Q: How does a nanobody grip a site where exposed hydrophobic side chains sit among charges of both signs? The target is the S4 RNA-binding domain of ribosomal small subunit pseudouridine synthase A from Vibrio parahaemolyticus serotype O3:K6.

Target: MRLDKYLCDALGATRKQATKIIKSGEVLVDGEVQKSGSFKVPEGGVVEWDGREVGAPGPRYIMLYKP

Starting nanobody: EVQLLESGGGLVQAGDSLRLSCAASGRTSRIFLVGWFRQAPGKEREFVAAINLIDGSTYYADSVKGRFTISRDNAKNTVYLQMNSLKPEDTAIYYCAALLIGSDDDEYSQENYAYWGQGTQVTVSS

Computed backbone of the complex, before any changes:
Amino acid sequence: MRLDKYLCDALGATRKQATKIIKSGEVLVDGEVQKSGSFKVPEGGVVEWDGREVGAPGPRYIMLYKP
Amino acid sequence: EVQLLESGGGLVQAGDSLRLSCAASGRTSRIFLVGWFRQAPGKEREFVAAINLIDGSTYYADSVKGRFTISRDNAKNTVYLQMNSLKPEDTAIYYCAALLIGSDDDEYSQENYAYWGQGTQVTVSS
């Protein structure tokens, strides 16, 4: 999934807002800063913004351990 | 939910300066813009200034450009409005307001701001 769509889904952001958030340099995917909205988030990848995880891990994680 | 609290209003003379503060609490990570609006007696509420909390972009009404400066301290969840060279026509109740992530609208339109402070009075004597 594209990182910009991931943030739209996780935060309720518009695509324009998600792009601004990503370009600010404060979004991490698996601990690394990503500044491209087209970056493909790996299945089960951890996306962080504002010092916290946003969105849910991939479906496989949910199937293995139901919170 | 977001709570906004203005402070720093008062009675001053023409030519004086004031700094207003807008302290945000609650779900502050949801805030995309903070704006200042004002309402003078008998007039409609009007846009003054706004700042984007993500990238720091600033927006000003023509009537205050060059005299007012909006700024932020993200560590304190506070936005400031520095008002210099105050005039009697700047007399109004000043409100801070928050536009949330998800509202993809004009930063100048008060209808797009979901949360509002109670307001702080600024009075400028001639």

A: It has to cover the greasy surface while finding partners for the polar groups it buries. Here the target presents Ala13, Ile21 and Trp49 alongside Gln17, Lys20, Glu26 and Asp50. All structures and binding changes discussed are computational predictions, not observations. Edits are always in the nanobody, and numbering runs sequentially along each chain, with no antibody scheme.

Q: With the starting design as the current lead, what does Ile101Met + Gly102Asp do?

A: Computed binding goes down sharply. In CDR3, Ile101 rests against target Ala13 and Trp49, while Gly102 makes a backbone hydrogen bond to target Gln17. The mutant has no reliable pose, and the two effects cannot be separated.

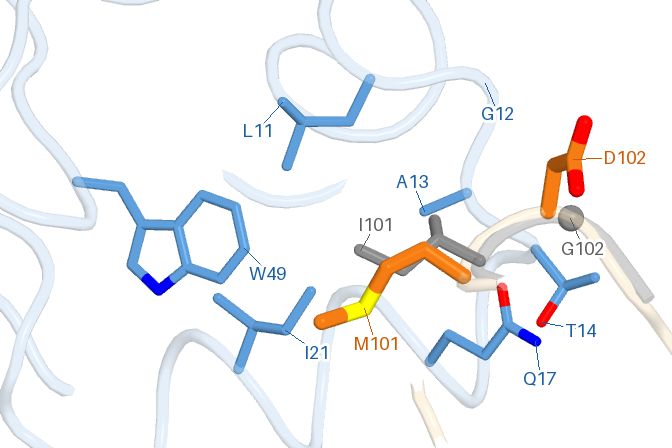
Ile101Met + Gly102Asp overlaid on the earlier pose near target Ala13, Gln17 and Trp49, with old side chains gray, new ones orange and target residues blue. Throughout, dashed lines are the polar contacts of just the one model drawn; the description keeps to bonds found in a majority of the models.

Q: And Gly102Asn alone?

A: It is predicted to bind far worse, with no dependable placement. Bonding to target Gln17 may require a close approach or backbone shape that glycine allows and asparagine resists.

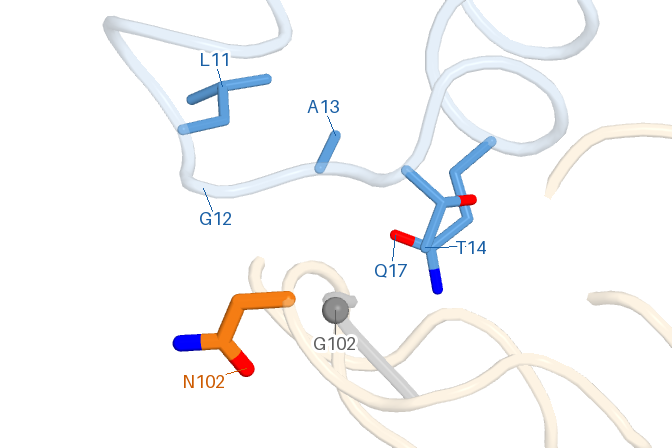
Gly102Asn near target Thr14 and Gln17.

Q: What about Phe32Gly + Ile54Leu?

A: The modelled interaction gets much weaker. Phe32 in CDR1 lies against target Gln17 and Lys20, and Ile54 in CDR2 against target Lys20 and Ile21. Deleting the ring could leave a gap, but the pose is uncertain and leucine may contribute too.

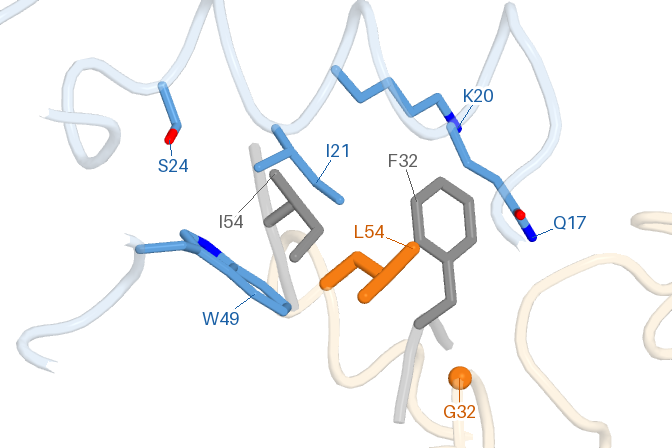
Phe32Gly + Ile54Leu beside target Gln17, Lys20 and Ile21.

Q: How does Ile54Ser + Ser103His fare?

A: It underperforms badly in silico, without a convincing pose. Serine offers less surface to target Lys20 and Ile21, and histidine adds bulk where Ser103 has a backbone hydrogen bond to target Gln17. Either could be responsible.

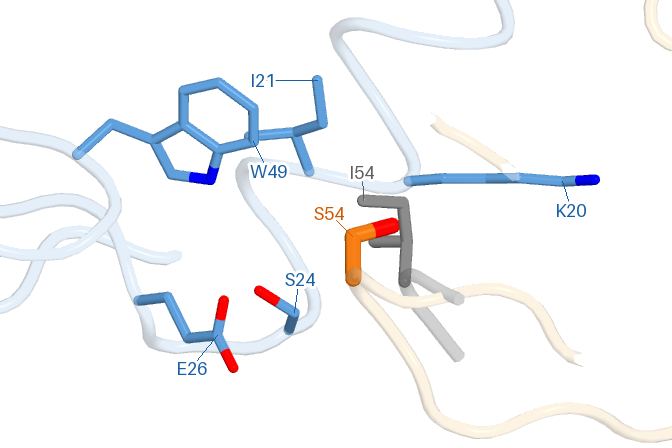
Ile54Ser near target Lys20 and Ile21.

Q: What happens with Phe32His?

A: It is predicted to destabilize the complex greatly. No trustworthy pose emerges, but a smaller, more polar ring probably covers the carbon stretches of target Gln17 and Lys20 less well.

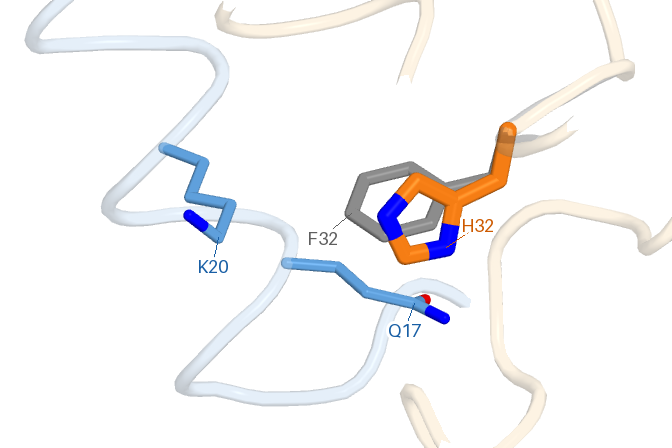
Phe32His superimposed on the earlier pose, with target Gln17 and Lys20.

Q: And Ser29Gly + Arg30Leu, in CDR1?

A: Computed binding goes down, and the placement becomes uncertain. Ser29 only grazes target Trp49, Asp50 and Arg52, while Arg30 hydrogen-bonds to the backbone of target Leu11. A leucine side chain cannot donate that bond, and glycine may also loosen the loop.

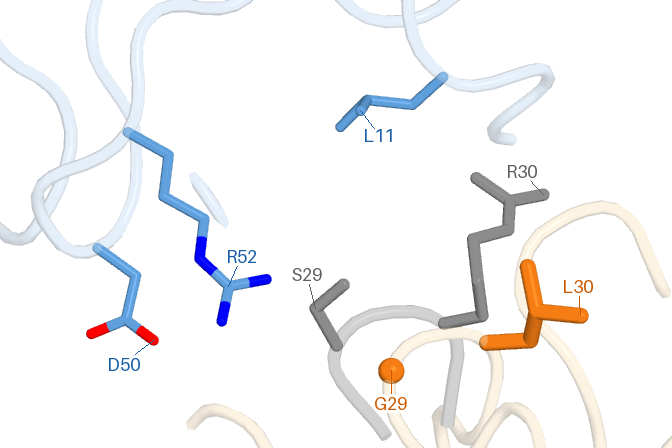
Ser29Gly + Arg30Leu near target Leu11, Asp50 and Arg52.

Q: What does Asp55Ser do?

A: This mutant is predicted to bind worse. Asp55 in CDR2 forms a salt bridge with target Lys20. Losing the charge is the likely cause, though the new contacts are unresolved.

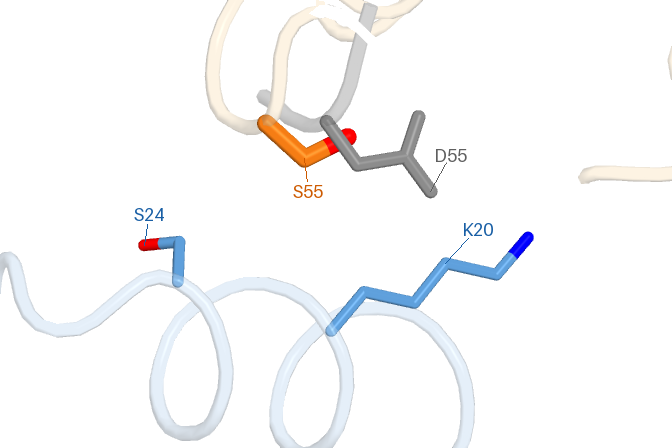
Asp55Ser beside target Lys20 and Ser24.

Q: How about Ile54Arg + Asn112Ala?

A: It outperforms the starting design in silico and becomes the current lead, carrying both edits forward. Arg54 still touches target Ile21 and reaches target Glu26 for a salt bridge. Elsewhere, Ser29 gains packing and a hydrogen bond with target Asp50, and Ile101 meets target Ile21. Position 112 has no consistent contact before or after.

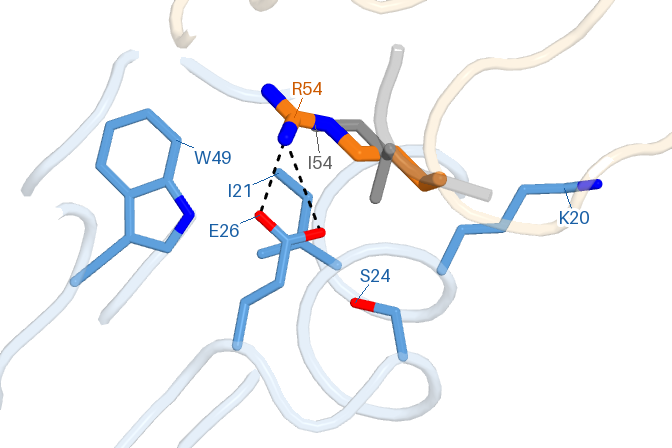
Ile54Arg with target Ile21 and Glu26.

Q: On that background, what does Ser29Tyr do?

A: Computed binding goes down steeply. Tyrosine lies against target Trp49 and Arg52 but gives up serine's hydrogen bond to target Asp50. Although Arg54 also picks up target Trp49, the added packing apparently cannot replace a small, well-placed hydroxyl.

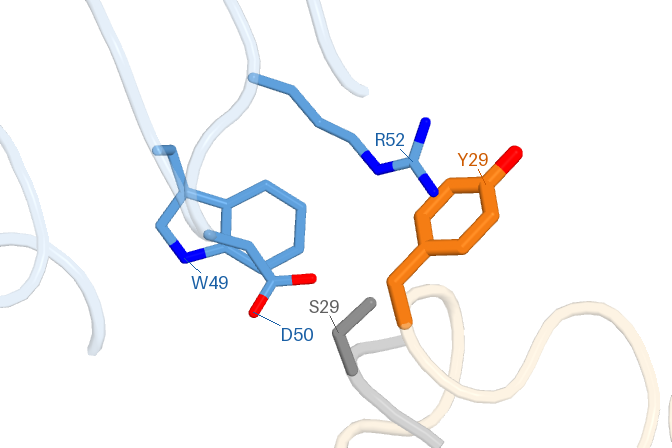
Ser29Tyr among target Trp49, Asp50 and Arg52.

Q: And Arg54Ile, keeping Ala112?

A: The modelled interaction gets weaker. Isoleucine retains target Ile21, but the salt bridge disappears, along with the contacts Ser29 and Ile101 had gained. This isolates position 54, showing that arginine contributes in its own right.

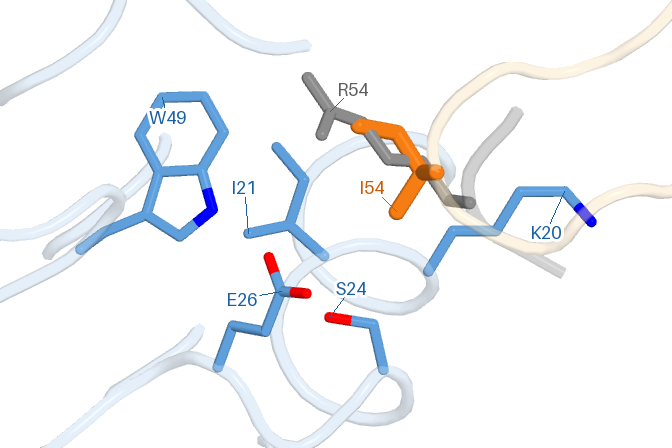
Arg54Ile near target Ile21 and Glu26.

Q: What comes of Ser29Phe + Gly102Leu?

A: It is predicted to bind much worse and cannot be placed reliably. Both edits put bulky hydrophobic groups where small residues make hydrogen bonds, to target Asp50 and Gln17 respectively, so crowding at either is plausible.

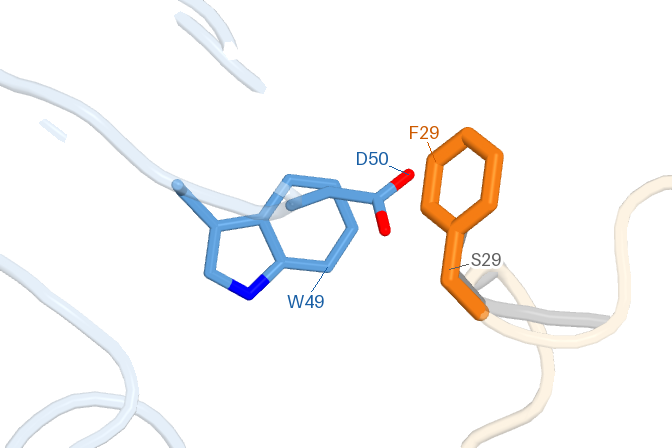
Ser29Phe overlaid on the earlier pose beside target Trp49 and Asp50.

Q: What about Arg54Tyr?

A: Computed binding goes up, making this the current lead. The salt bridge is gone, but the ring spreads across target Ile21, Ser24 and Glu26, and tyrosine hydrogen-bonds to target Trp49. A broad surface with a polar tip seems to suit this mixed patch better than a charge pair.

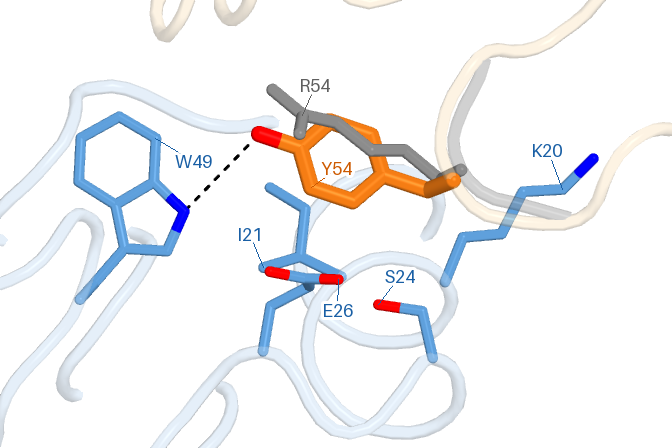
Arg54Tyr with target Ile21, Ser24, Glu26 and Trp49.

Q: How does Arg30Thr compare?

A: It underperforms in silico. Threonine is presumably too short to reach the backbone of target Leu11, and it keeps no stable contact. Asp105 in CDR3 also loses its packing against target Thr14.

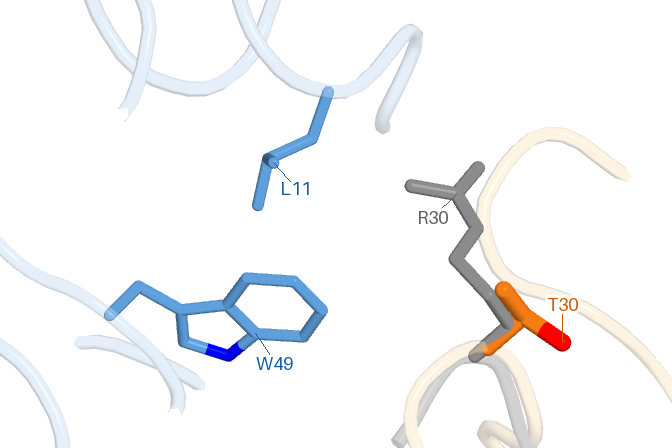
Arg30Thr near target Leu11 and Trp49.

Q: And Tyr54Arg + Ser103Gly?

A: The pair is predicted to destabilize the complex. Arginine recovers the salt bridge to target Glu26 but lacks tyrosine's contacts with target Ser24 and Trp49, and the binder's Ser29 and Asp55 lose packing. Gly103 preserves the backbone bond to target Gln17, so suspicion falls on position 54.

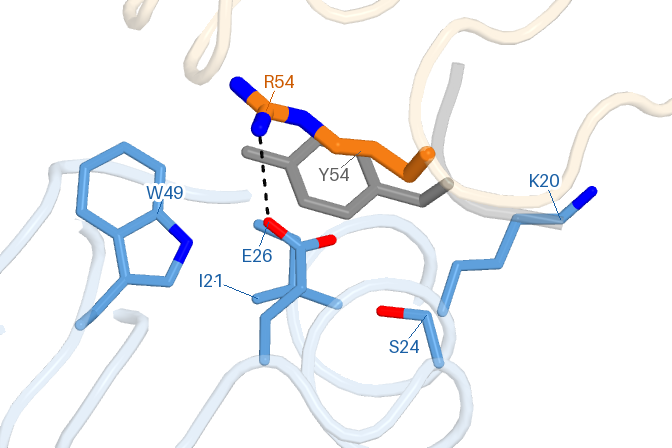
Tyr54Arg beside target Ser24, Glu26 and Trp49.

Q: What does Asp55Asn do?

A: The modelled interaction gets far weaker, leaving no credible pose. Asparagine is about aspartate's size but cannot form a salt bridge with target Lys20. Together with the serine mutant, this suggests that the charge itself matters.

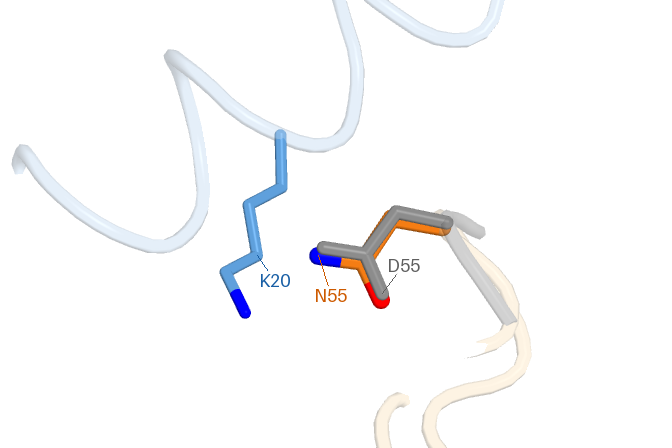
Asp55Asn superimposed on the earlier pose, with target Lys20.

Q: How about Arg30Leu + Tyr59Gln?

A: Computed binding goes down. Leu30 loses the bond to target Leu11 and merely brushes target Trp49, while position 59 in CDR2 gives up a faint contact with target Lys20. The binder's Asp105 also lets go of target Thr14. This resembles Arg30Thr, although Gln59 may share the blame.

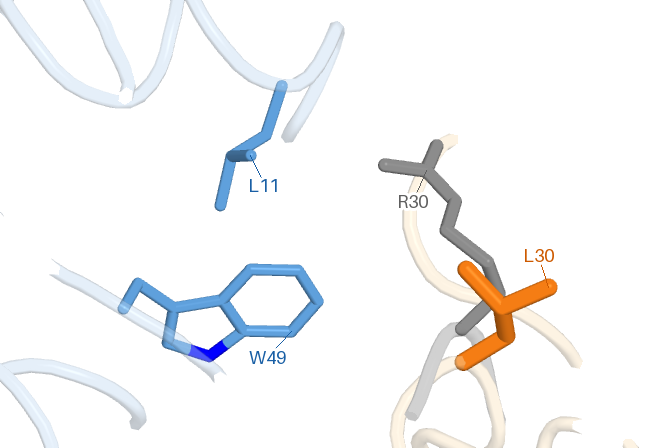
Arg30Leu near target Leu11 and Trp49.

Q: What happens with Asn52Glu + Ser103Gly?

A: It is predicted to bind better, and both edits enter the current lead. In CDR2, Asn52 hardly reaches target Lys20, whereas the longer Glu52 lies against it and forms a salt bridge. Gly103 keeps the backbone bond to target Gln17. The new charge pair is the likelier cause, though neither edit is tested alone. One possible cost is that binder Arg27 now approaches the like-charged target Arg52.

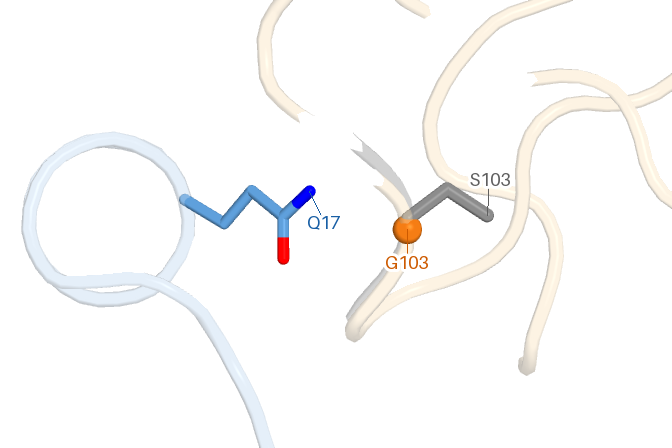
Ser103Gly beside target Gln17.

Q: And Tyr54Asn?

A: It underperforms by a wide margin in silico. Asparagine hydrogen-bonds to the backbone of target Lys20 but forfeits the ring's packing and the bond to target Trp49. The binder's Ser29 and Asp55 lose some packing, and Gly103 loses its bond to target Gln17, suggesting that tyrosine helps seat all three loops.

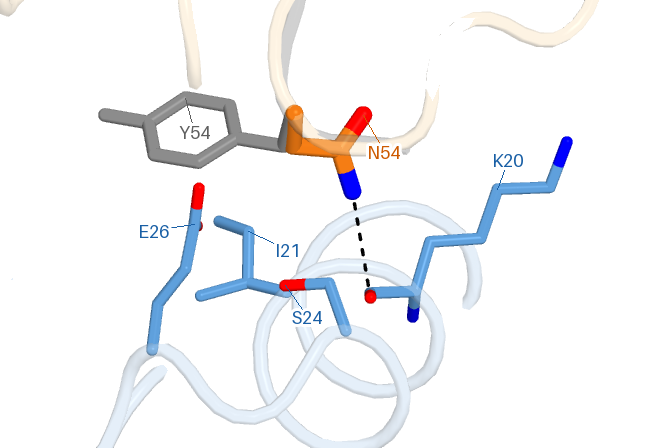
Tyr54Asn, with the old binder overlaid on the new pose, near target Lys20, Ile21, Ser24 and Glu26.

Q: What does Ile101His + Asp105Glu do?

A: It is predicted to destabilize the complex severely, with no clear pose. Ile101 sits against target Ala13, Ile21 and Trp49, a patch that may disfavor polar histidine. Asp105 hydrogen-bonds to target Thr14 and Gln17 and touches target Lys16, so a longer acid could overshoot. Either edit might explain the loss.

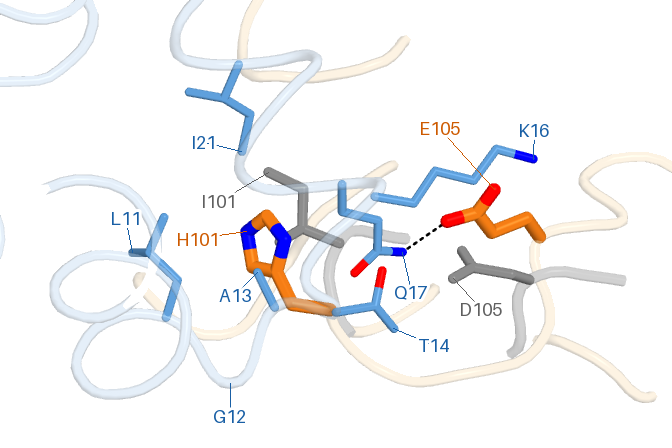
Ile101His + Asp105Glu near target Ala13, Thr14, Lys16, Gln17 and Ile21.

Q: Which design is best overall?

A: The one carrying Asn52Glu + Ile54Tyr + Ser103Gly + Asn112Ala. It is predicted to bind far better than the start, and its interface is modelled with confidence.

Final nanobody: EVQLLESGGGLVQAGDSLRLSCAASGRTSRIFLVGWFRQAPGKEREFVAAIELYDGSTYYADSVKGRFTISRDNAKNTVYLQMNSLKPEDTAIYYCAALLIGGDDDEYSQEAYAYWGQGTQVTVSS

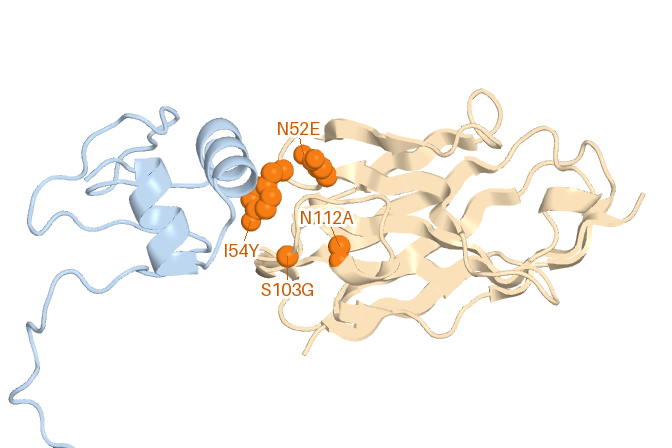
The whole final complex, with the target pale blue, the binder pale orange and side chains that differ from the start as orange spheres.

Q: So what does this target want from a binder?

A: In CDR2, the predictions favor tyrosine at 54, covering target Ile21, Ser24 and Glu26 and bonding to target Trp49. Arginine ranks below it there, and isoleucine below arginine. They also favor negative charge around target Lys20, clearly from Asp55 and probably from Glu52.

In CDR1, the preferred residues are a small hydrogen-bonding serine at 29 for target Asp50, a long arginine at 30 for the backbone of target Leu11, and phenylalanine at 32 over target Gln17 and Lys20.

In CDR3, the favored design has glycines at 102 and 103 making backbone bonds to target Gln17, hydrophobic Ile101 on the greasy patch, and Asp105 bonding to target Thr14 and Gln17. Of these four positions, only 102 is tested alone.

The predictions argue against adding bulk at 29 or 102, shortening Arg30, putting a polar ring at 32, replacing Tyr54 with a small polar residue, or neutralizing Asp55.